The target is an SMI1/KNR4 family protein from Gammaproteobacteria: MLSQKVKQYLTNQGWWFDDASEDYKSALSKLGINQSSEMYEFYVHAEDGPTFYSRKKEIYQLGWFILNSDYELDLKRTHNSLGLSEEYIPLDSFEGEYGFFYNKETGEVAELSLGDKLEAFKAGNSQPRWKNYNAFIEWFFEL

The starting antibody Fv, numbered sequentially along each chain: VH: QITLKESGPTLVKPTQTLTLTCTVSGFSLAKSAIHWIRQPPGKALEWLGVINKLDKKRYNAAFMSRLTITKDNSKNQVVLTMNNMDPVDTATYYCARFGFSPLDEEYWGQGTLVTVSS VL: DIQMTQSPSSLSASVGDRVTITCKASQDIYKKLAWYQQKPGKAPKLLIYDASKRATGVPDRFSGSGYGTDFTFTISSLQPEDIATYFCQQKHRPPYTFGQGTKLEIK

Computed backbone of the complex, before any changes:
Amino acid sequence: MLSQKVKQYLTNQGWWFDDASEDYKSALSKLGINQSSEMYEFYVHAEDGPTFYSRKKEIYQLGWFILNSDYELDLKRTHNSLGLSEEYIPLDSFEGEYGFFYNKETGEVAELSLGDKLEAFKAGNSQPRWKNYNAFIEWFFEL
Amino acid sequence: QITLKESGPTLVKPTQTLTLTCTVSGFSLAKSAIHWIRQPPGKALEWLGVINKLDKKRYNAAFMSRLTITKDNSKNQVVLTMNNMDPVDTATYYCARFGFSPLDEEYWGQGTLVTVSS
Amino acid sequence: DIQMTQSPSSLSASVGDRVTITCKASQDIYKKLAWYQQKPGKAPKLLIYDASKRATGVPDRFSGSGYGTDFTFTISSLQPEDIATYFCQQKHRPPYTFGQGTKLEIK
């Protein structure tokens, strides 16, 4: 269940919509996102254009990008070029060789950079930074 | 090798319906969103609307009452229909695939000039 | 709708000059601003996306900066082939509106 802090923040910004987007539901389901997850709830109800901004960082409105961009290129980079396993979903463009990745099996979110950070993570020598999507998105919006 | 090409009439009479076809090549229309933009002679570009991978449409409110965008993925075609044309609708019409991320390249058609006059 | 106000509407400069064009958004668009070059009879060509990133193949004399509502496009050393109209576009929210353009002439 998505955090009430997050819902209140989104409502205050005018970015929360009570009626979930049927198109974004379809997009997330095709990606294999659990319909009961807090991540799913966020993306089907929240929108501020194609992306969200906070902390001078940008993350995708994932439903929008799946439907309106070549998001398959982001997935291919994640799995082939970066070598992350198939359960990892990129949440941004990996601009500056840095980005956020959601694990659709565990609900955890990793913060990764090319080089030592990425290699340590793939070797099992570091852990995802956030234990669930609520923790990640509360951090992202500084809540 | 990616191309978009607009085709249709170059002259339309006032009150008639304009139908333009955007034919794409070098990519899958089923995996892309296609935008329509127009440019009146000597004036600013105007975004008209978009159709996405799931046929969801979004239109510029200024044109929404007379604008329809449809597509046929099997023919690689996106169709713009605009009712009740007026001389102020004289413009070059473009279809485009916009880029919204660093990996996502942007492509425009060459455009087609549509003149509305009696 | 987000309005894009571009200035100047036209300008004339010499080869080698530094050229600056500005664009102001009526509301916060963060970095979601693109700059285009359009030559007569041609489709627009994307030069800059996300306010400051050059599109593939764009010479490094073209640059952009800005965040929020105020954006700047610069040609560091004007070349003869840069004669064109330049305009901005916001890609933050539909309708994805354009500036009215700046016609650049070389004297």
């Amino acid at each position: 269940m998505l955090s009430q802090k997050v819902k209140q923040y989104l409502t205050n910004q005018g970015w929360w919509f009570d009626d979930a987007s049927e198109d974004y539901k379809s997009a997330l389901s095709k990606l294999g996102i659990n319909q009961s997850s807090e991540m799913y709830e966020f993306y089907v109800h929240a929108e501020d254009g194609p992306t969200f901004y906070s902390r001078k960082k940008e993350i995708y409105q994932l439903g929008w990008f799946i439907l309106n961009s070549d998001y398959e290129l982001d997935l291919k980079r994640t799995h082939n070029s970066l070598g992350l396993s198939e359960e990892y979903i990129p949440l941004d463009s990996f601009e500056g060789e840095y980005g956020f990745f959601y694990n659709k099996e565990t609900g955890e979110v990793a913060e990764l950079s090319l080089g030592d950070k990425l290699e340590a993570f793939k070797a099992g020598n570091s852990q995802p930074r956030w234990k669930n999507y609520n923790a990640f998105i509360e951090w992202f919006f500084e809540l | 090798q990616i191309t978009l090409k607009e085709s249709g009439p170059t002259l339309v009479k006032p009150t008639q319906t304009l139908t333009l076809t955007c034919t794409v090549s070098g990519f899958s229309l089923a995996k892309s969103a296609i935008h329509w933009i127009r440019q009146p002679p000597g004036k600013a570009l105007e975004w008209l609307g978009v159709i996405n991978k799931l046929d969801k449409k979004r239109y510029n409110a200024a044109f929404m009452s007379r604008l329809t965008i449809t597509k046929d993925n099997s023919k690689n075609q996106v169709v713009l229909t605009m009712n009740n044309m007026d001389p102020v609708d004289t413009a070059t019409y473009y279809c485009a695939r916009f880029g919204f991320s660093p990996l996502d390249e942007e492509y425009w058609g060459q455009g087609t000039l549509v003149t509305v006059s009696s | 709708d987000i309005q894009m106000t571009q200035s100047p509407s036209s300008l004339s400069a010499s080869v080698g000059d530094r050229v600056t064009i500005t664009c102001k958004a009526s509301q916060d668009i963060y970095k979601k601003l693109a700059w285009y070059q359009q030559k007569p009879g041609k489709a627009p060509k994307l030069l800059i996306y996300d306010a400051s990133k050059r599109a593939t193949g764009v010479p490094d004399r073209f640059s952009g900066s800005g965040y929020g509502t105020d954006f700047t496009f610069t040609i560091s050393s004007l070349q003869p082939e840069d004669i064109a109209t330049y305009f901005c576009q916001q890609k933050h929210r539909p309708p994805y509106t354009f500036g009215q353009g700046t016609k650049l002439e070389i004297k």

All structures and outcomes here come from prediction, not from measurement.

Q: Heavy-chain R58 has no stable target contact, and light-chain Y96 grazes target P50 and W64. Does R58→K/Y96→F weaken or strengthen the predicted grip?

A: It strengthens it, and the pair becomes the baseline. K58 still has no stable partner, and F96 only brushes W64. The contacts do not explain the gain, and neither substitution can claim it alone.

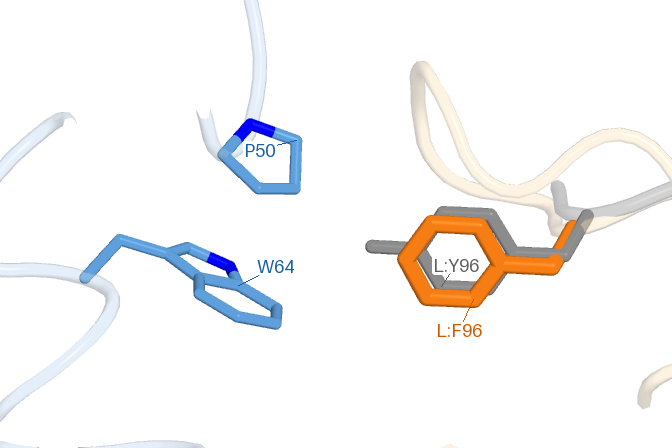
Light-chain Y96→F beside target P50 and W64, with the old side chain gray, the new one orange and target residues blue. Dashes in these pictures mark polar contacts in a single prediction; the description keeps to bonds found in a majority of the models.

Q: Heavy-chain D55 makes no lasting contact, while light-chain K53 forms a salt bridge with target E95. Is the effect of D55→G/K53→N on predicted affinity positive, negative or null?

A: Positive, and both are kept. G55 has no partner and N53 only skims E95, but heavy-chain N52 now hydrogen-bonds to target D23, and heavy-chain L54 rests against it. Swapping an acid for flexible glycine may let CDR-H2 settle near D23, though the substitutions are not tested separately.

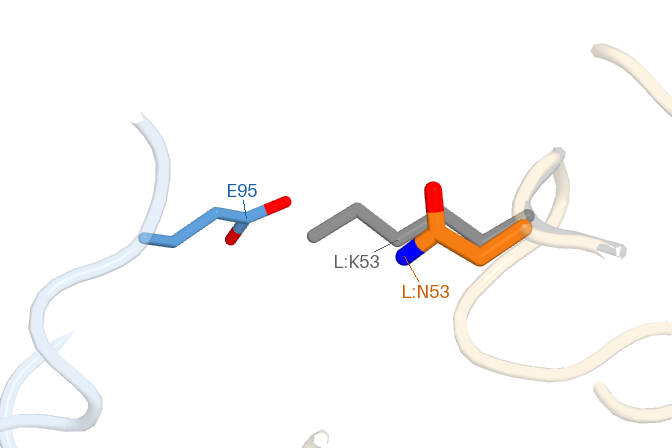
Light-chain K53→N beside target E95.

Q: In CDR-H3, heavy-chain F100 lies against target W64 and F65, and heavy-chain S101 brushes target Y60, F65, D74 and S93. What does F100→P/S101→R do to the modelled interaction?

A: It loosens it greatly, so the baseline stands. The variant cannot be placed reliably on the target. Loss of the aromatic ring, a loop constrained by proline, or crowding by arginine could each be responsible.

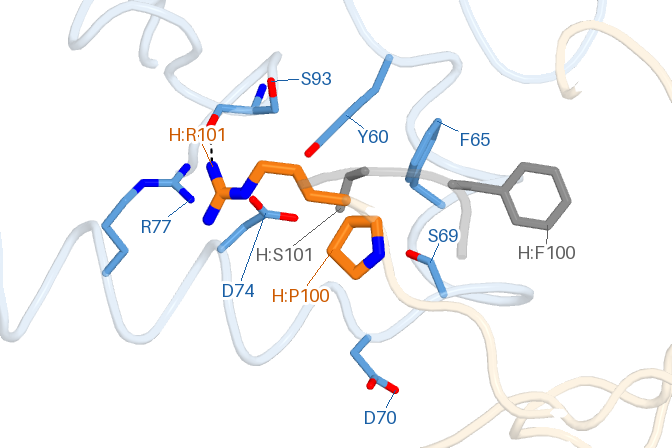
Heavy-chain F100→P/S101→R with target Y60, F65, D74 and S93.

Q: Heavy-chain K53 lies along target I66 and L67 and hydrogen-bonds to the backbone of I66 and S69. Light-chain R93 holds target D48 by a salt bridge and a backbone hydrogen bond. Good or bad for predicted binding: K53→Y/R93→N?

A: Very bad, and the pair is dropped. Y53 stays against I66 and L67 without lysine's side-chain hydrogen bonds, while N93 merely grazes target D48 and G49. Heavy-chain N52 and K56 also lose their bonds to target D23. Either lost positive charge could matter on this acidic surface.

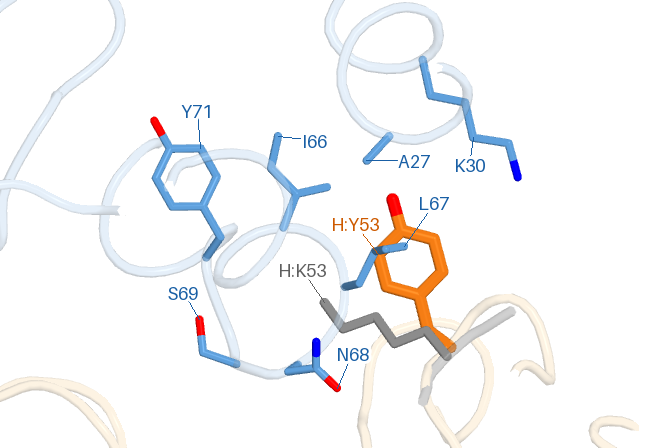
Heavy-chain K53→Y with target I66, L67 and S69.

Q: Light-chain K91, in CDR-L3, just reaches target P50. What does K91→Y do to predicted affinity?

A: It lowers it sharply, so lysine stays. Y91 touches P50 just as lightly, but CDR-H3 contacts shift and heavy-chain K56 loses its bridge to target D23. Local contacts do not explain the drop; the ring may disturb how the loops fit together.

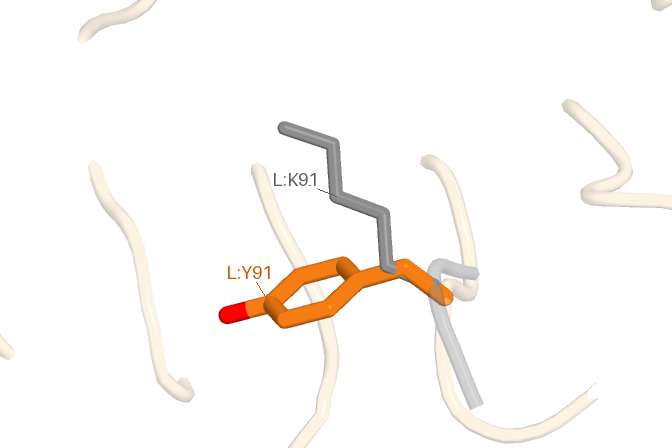
Light-chain K91→Y, with no target residue near enough to show.

Q: Light-chain H92, next along CDR-L3, hydrogen-bonds to target D48. Might H92→K be expected to bind more poorly?

A: No; it is predicted to bind better and joins the baseline. K92 forms a salt bridge with D48, hydrogen-bonds to the backbone of target D48 and T51, and leans on target Y53. Lysine's reach and charge probably suit this cluster of oxygens. Elsewhere, heavy-chain R97 gains a bridge to target D70, while light-chain K31 loses one to target E58 and light-chain R93 loses its bond to the D48 backbone.

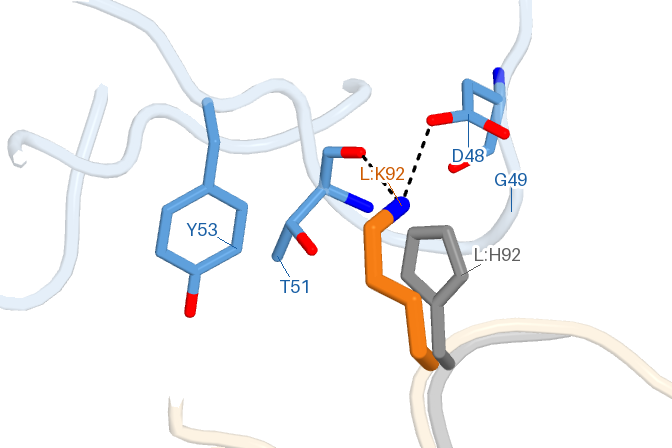
Light-chain H92→K with target D48, G49, T51 and Y53.

Q: Heavy-chain N52, in CDR-H2, hydrogen-bonds to target D23 and sits against target L67. Does N52→Y weaken or strengthen the predicted grip?

A: It weakens it greatly and is discarded. Y52 gives up both contacts to rest on target N68, and heavy-chain L54 leaves D23. The site seems to suit a small polar side chain.

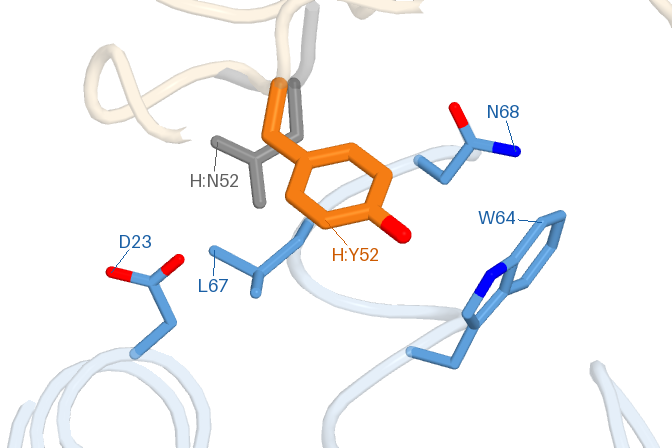
Heavy-chain N52→Y with target D23, W64, L67 and N68.

Q: Light-chain Y30, in CDR-L1, rests on target Y53. Is the effect of Y30→F on computed affinity positive, negative or null?

A: Essentially null, so the baseline is unchanged. F30 makes the same contact, suggesting that the hydroxyl adds little.

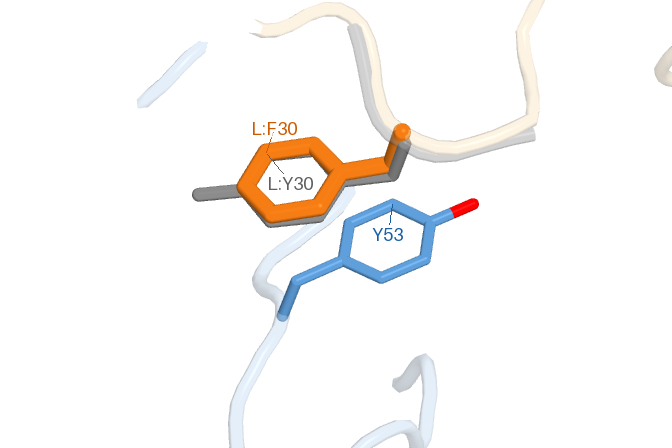
Light-chain Y30→F beside target Y53.

Q: Heavy-chain K56, in CDR-H2, lies against target D23 in a salt bridge. What does K56→H do to the modelled interaction?

A: Nothing notable, and K56 stays. H56 hydrogen-bonds to D23, which may compensate for the bridge. Heavy-chain K53 eases off target I66, and heavy-chain L54 off D23, without evident cost.

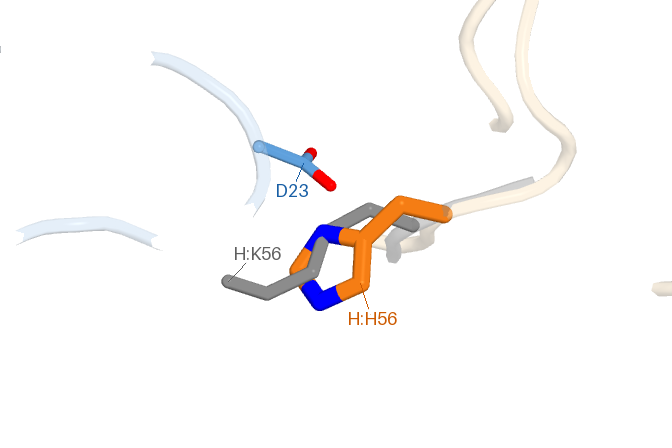
Heavy-chain K56→H beside target D23.

Q: Light-chain K31, in CDR-L1, touches target Y53 and pairs with target E95. Good or bad for predicted binding: K31→R?

A: Neither, so it is not adopted. R31 keeps both contacts and adds a salt bridge to target E58. Either positive side chain seems sufficient here.

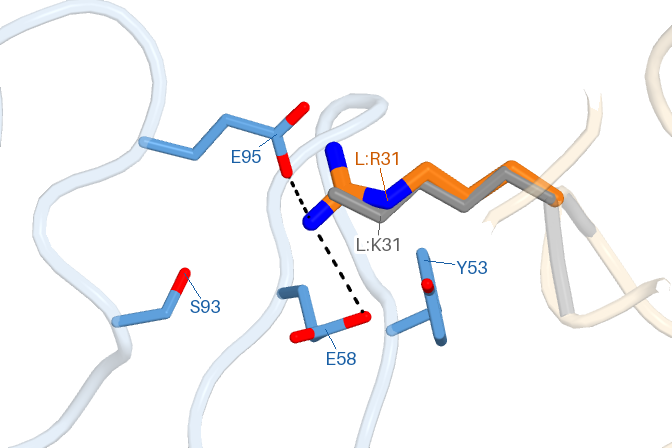
Light-chain K31→R with target Y53, E58 and E95.

Q: Heavy-chain F100 nestles against target P50, W64 and F65. Light-chain K32 touches target Y53 and forms a salt bridge with target E58. What does F100→W/K32→H do to predicted affinity?

A: It lowers it, and the baseline holds. W100 keeps its neighbours, reaches target S69 and hydrogen-bonds to the target N68 backbone. H32 trades the salt bridge for hydrogen bonds to target T51, Y53 and E58. Heavy-chain R97, P102 and L103 lose contact with target D70, S93 and D74, respectively. Added bulk or lost charge may outweigh the new bonds.

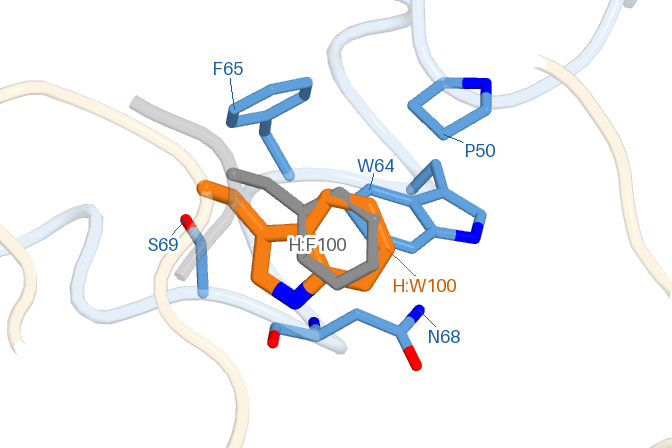
Heavy-chain F100→W with target P50, W64, F65, N68 and S69.

Q: Heavy-chain P102, in CDR-H3, sits against target S93. Might P102→N be expected to bind more poorly?

A: No; predicted binding is similar, and proline stays. N102 hydrogen-bonds to the S93 backbone, and heavy-chain L103 reaches target R77. One modest contact apparently replaces another.

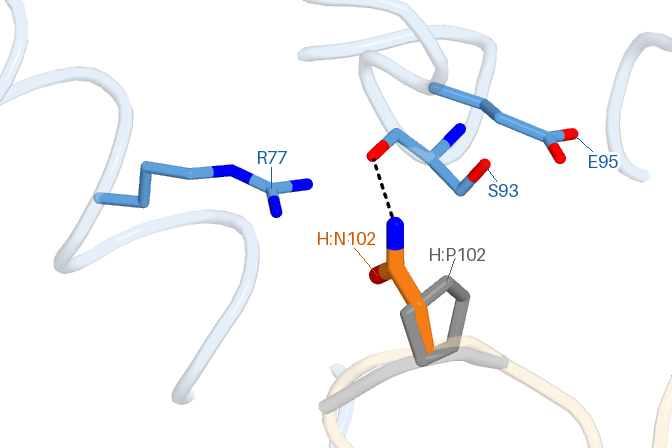
Heavy-chain P102→N with target R77, S93 and E95.

Q: Heavy-chain F100 meets target P50, W64 and F65, and light-chain F96 also rests on P50. Does F100→Y/F96→I weaken or strengthen the predicted grip?

A: It weakens it, so both phenylalanines stay. Y100 keeps the same partners, but I96 loses P50. Heavy-chain N52 and L54 also release target D23. The added hydroxyl or the missing light-chain ring may unsettle this hydrophobic patch; the round cannot separate them.

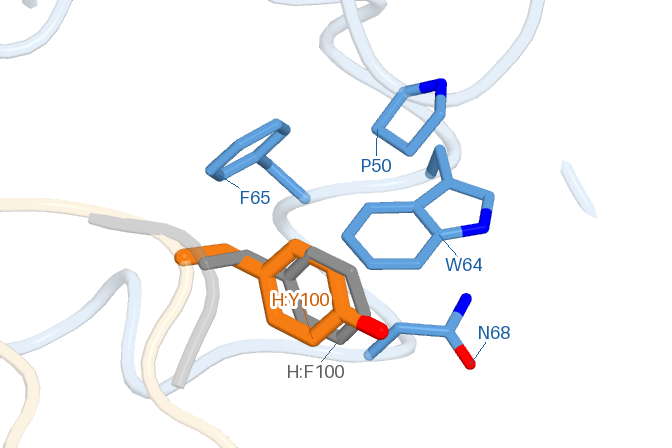
Heavy-chain F100→Y with target P50, W64, F65 and N68.

Q: Heavy-chain K56 has its salt bridge to target D23. Is the effect of K56→Y on predicted affinity positive, negative or null?

A: Roughly null, leaving the baseline as it is. Y56 lies against D23 without a bridge, while heavy-chain K58 gains one to target E47. Together with the histidine result, this suggests that position 56 need not be charged.

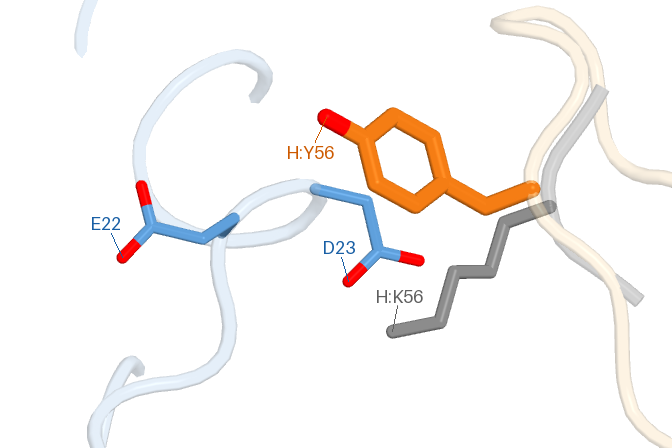
Heavy-chain K56→Y beside target E22 and D23.

Q: In CDR-L2, light-chain N53 skims target E95, and light-chain A55 has no stable target contact. What does N53→R/A55→E do to the modelled interaction?

A: Nothing notable, and neither is kept. R53 restores a salt bridge to E95, and E55 finds no target partner. That bridge may be worth little, unless the added acid offsets it.

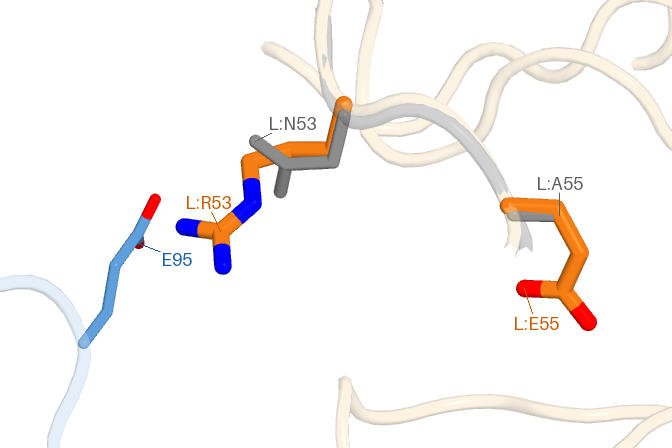
Light-chain N53→R/A55→E with target E95.

Q: Heavy-chain K53 hydrogen-bonds to the target backbone at I66, L67 and S69. Light-chain K92 bonds to target D48 and T51 and touches target Y53. Good or bad for predicted binding: K53→Y/K92→W?

A: Very bad, and both are rejected. The tyrosine lies against target K30, I66 and L67, and the tryptophan covers target D48, G49, P50 and Y53, but the polar bonds of both lysines vanish. Aromatic contact seems a poor replacement at one or both sites.

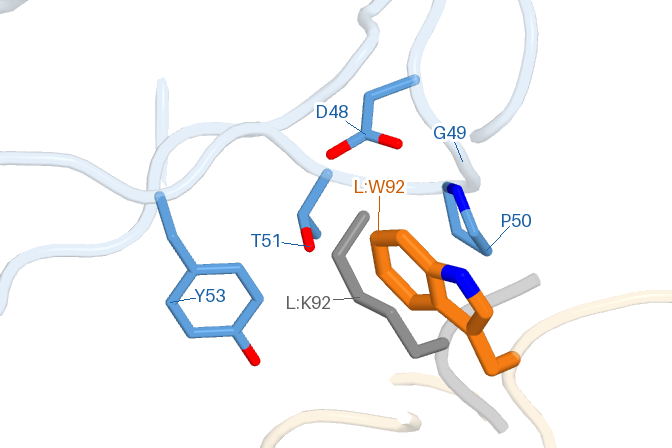
Light-chain K92→W with target D48, G49, P50, T51 and Y53.

The best design is the baseline from round 6, carrying heavy-chain D55→G/R58→K and light-chain K53→N/H92→K/Y96→F. It is predicted to bind far better than the start, with a confidently modelled interface.

Its sequence: VH: QITLKESGPTLVKPTQTLTLTCTVSGFSLAKSAIHWIRQPPGKALEWLGVINKLGKKKYNAAFMSRLTITKDNSKNQVVLTMNNMDPVDTATYYCARFGFSPLDEEYWGQGTLVTVSS VL: DIQMTQSPSSLSASVGDRVTITCKASQDIYKKLAWYQQKPGKAPKLLIYDASNRATGVPDRFSGSGYGTDFTFTISSLQPEDIATYFCQQKKRPPFTFGQGTKLEIK

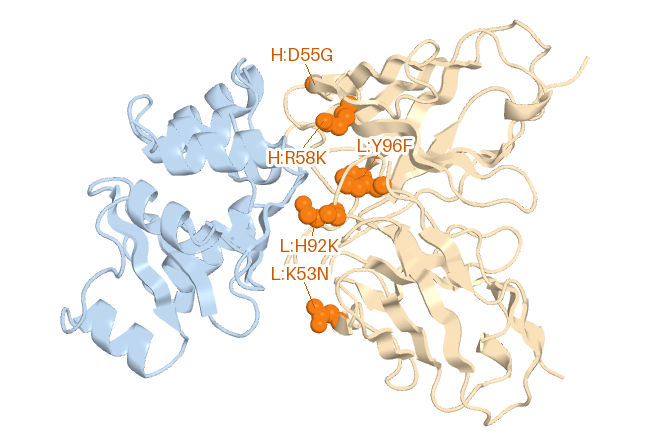
The final complex, with the target pale blue, the binder pale orange and side chains that differ from the start as orange spheres.

The predictions favor an aromatic core flanked by positive and polar side chains. Heavy-chain F100 covers target P50, W64 and F65, with light-chain F96 also on P50. Light-chain K92, the only substitution shown to help on its own, joins light-chain R93 at target D48. Light-chain K31 and K32 and heavy-chain R97 meet target E95, E58 and D70, respectively. In the heavy chain, small polar N52 suits target D23, and K53 bonds to the target backbone around I66 and S69.

They disfavor tyrosine at heavy-chain 52 and light-chain 91. Replacing heavy-chain K53 or F100 also looks risky, although each such variant carries a second substitution. Heavy-chain 56 and 102 and light-chain 30 and 31 tolerate the changes tried, and extra salt bridges to target E58 or E95 bring no clear predicted gain.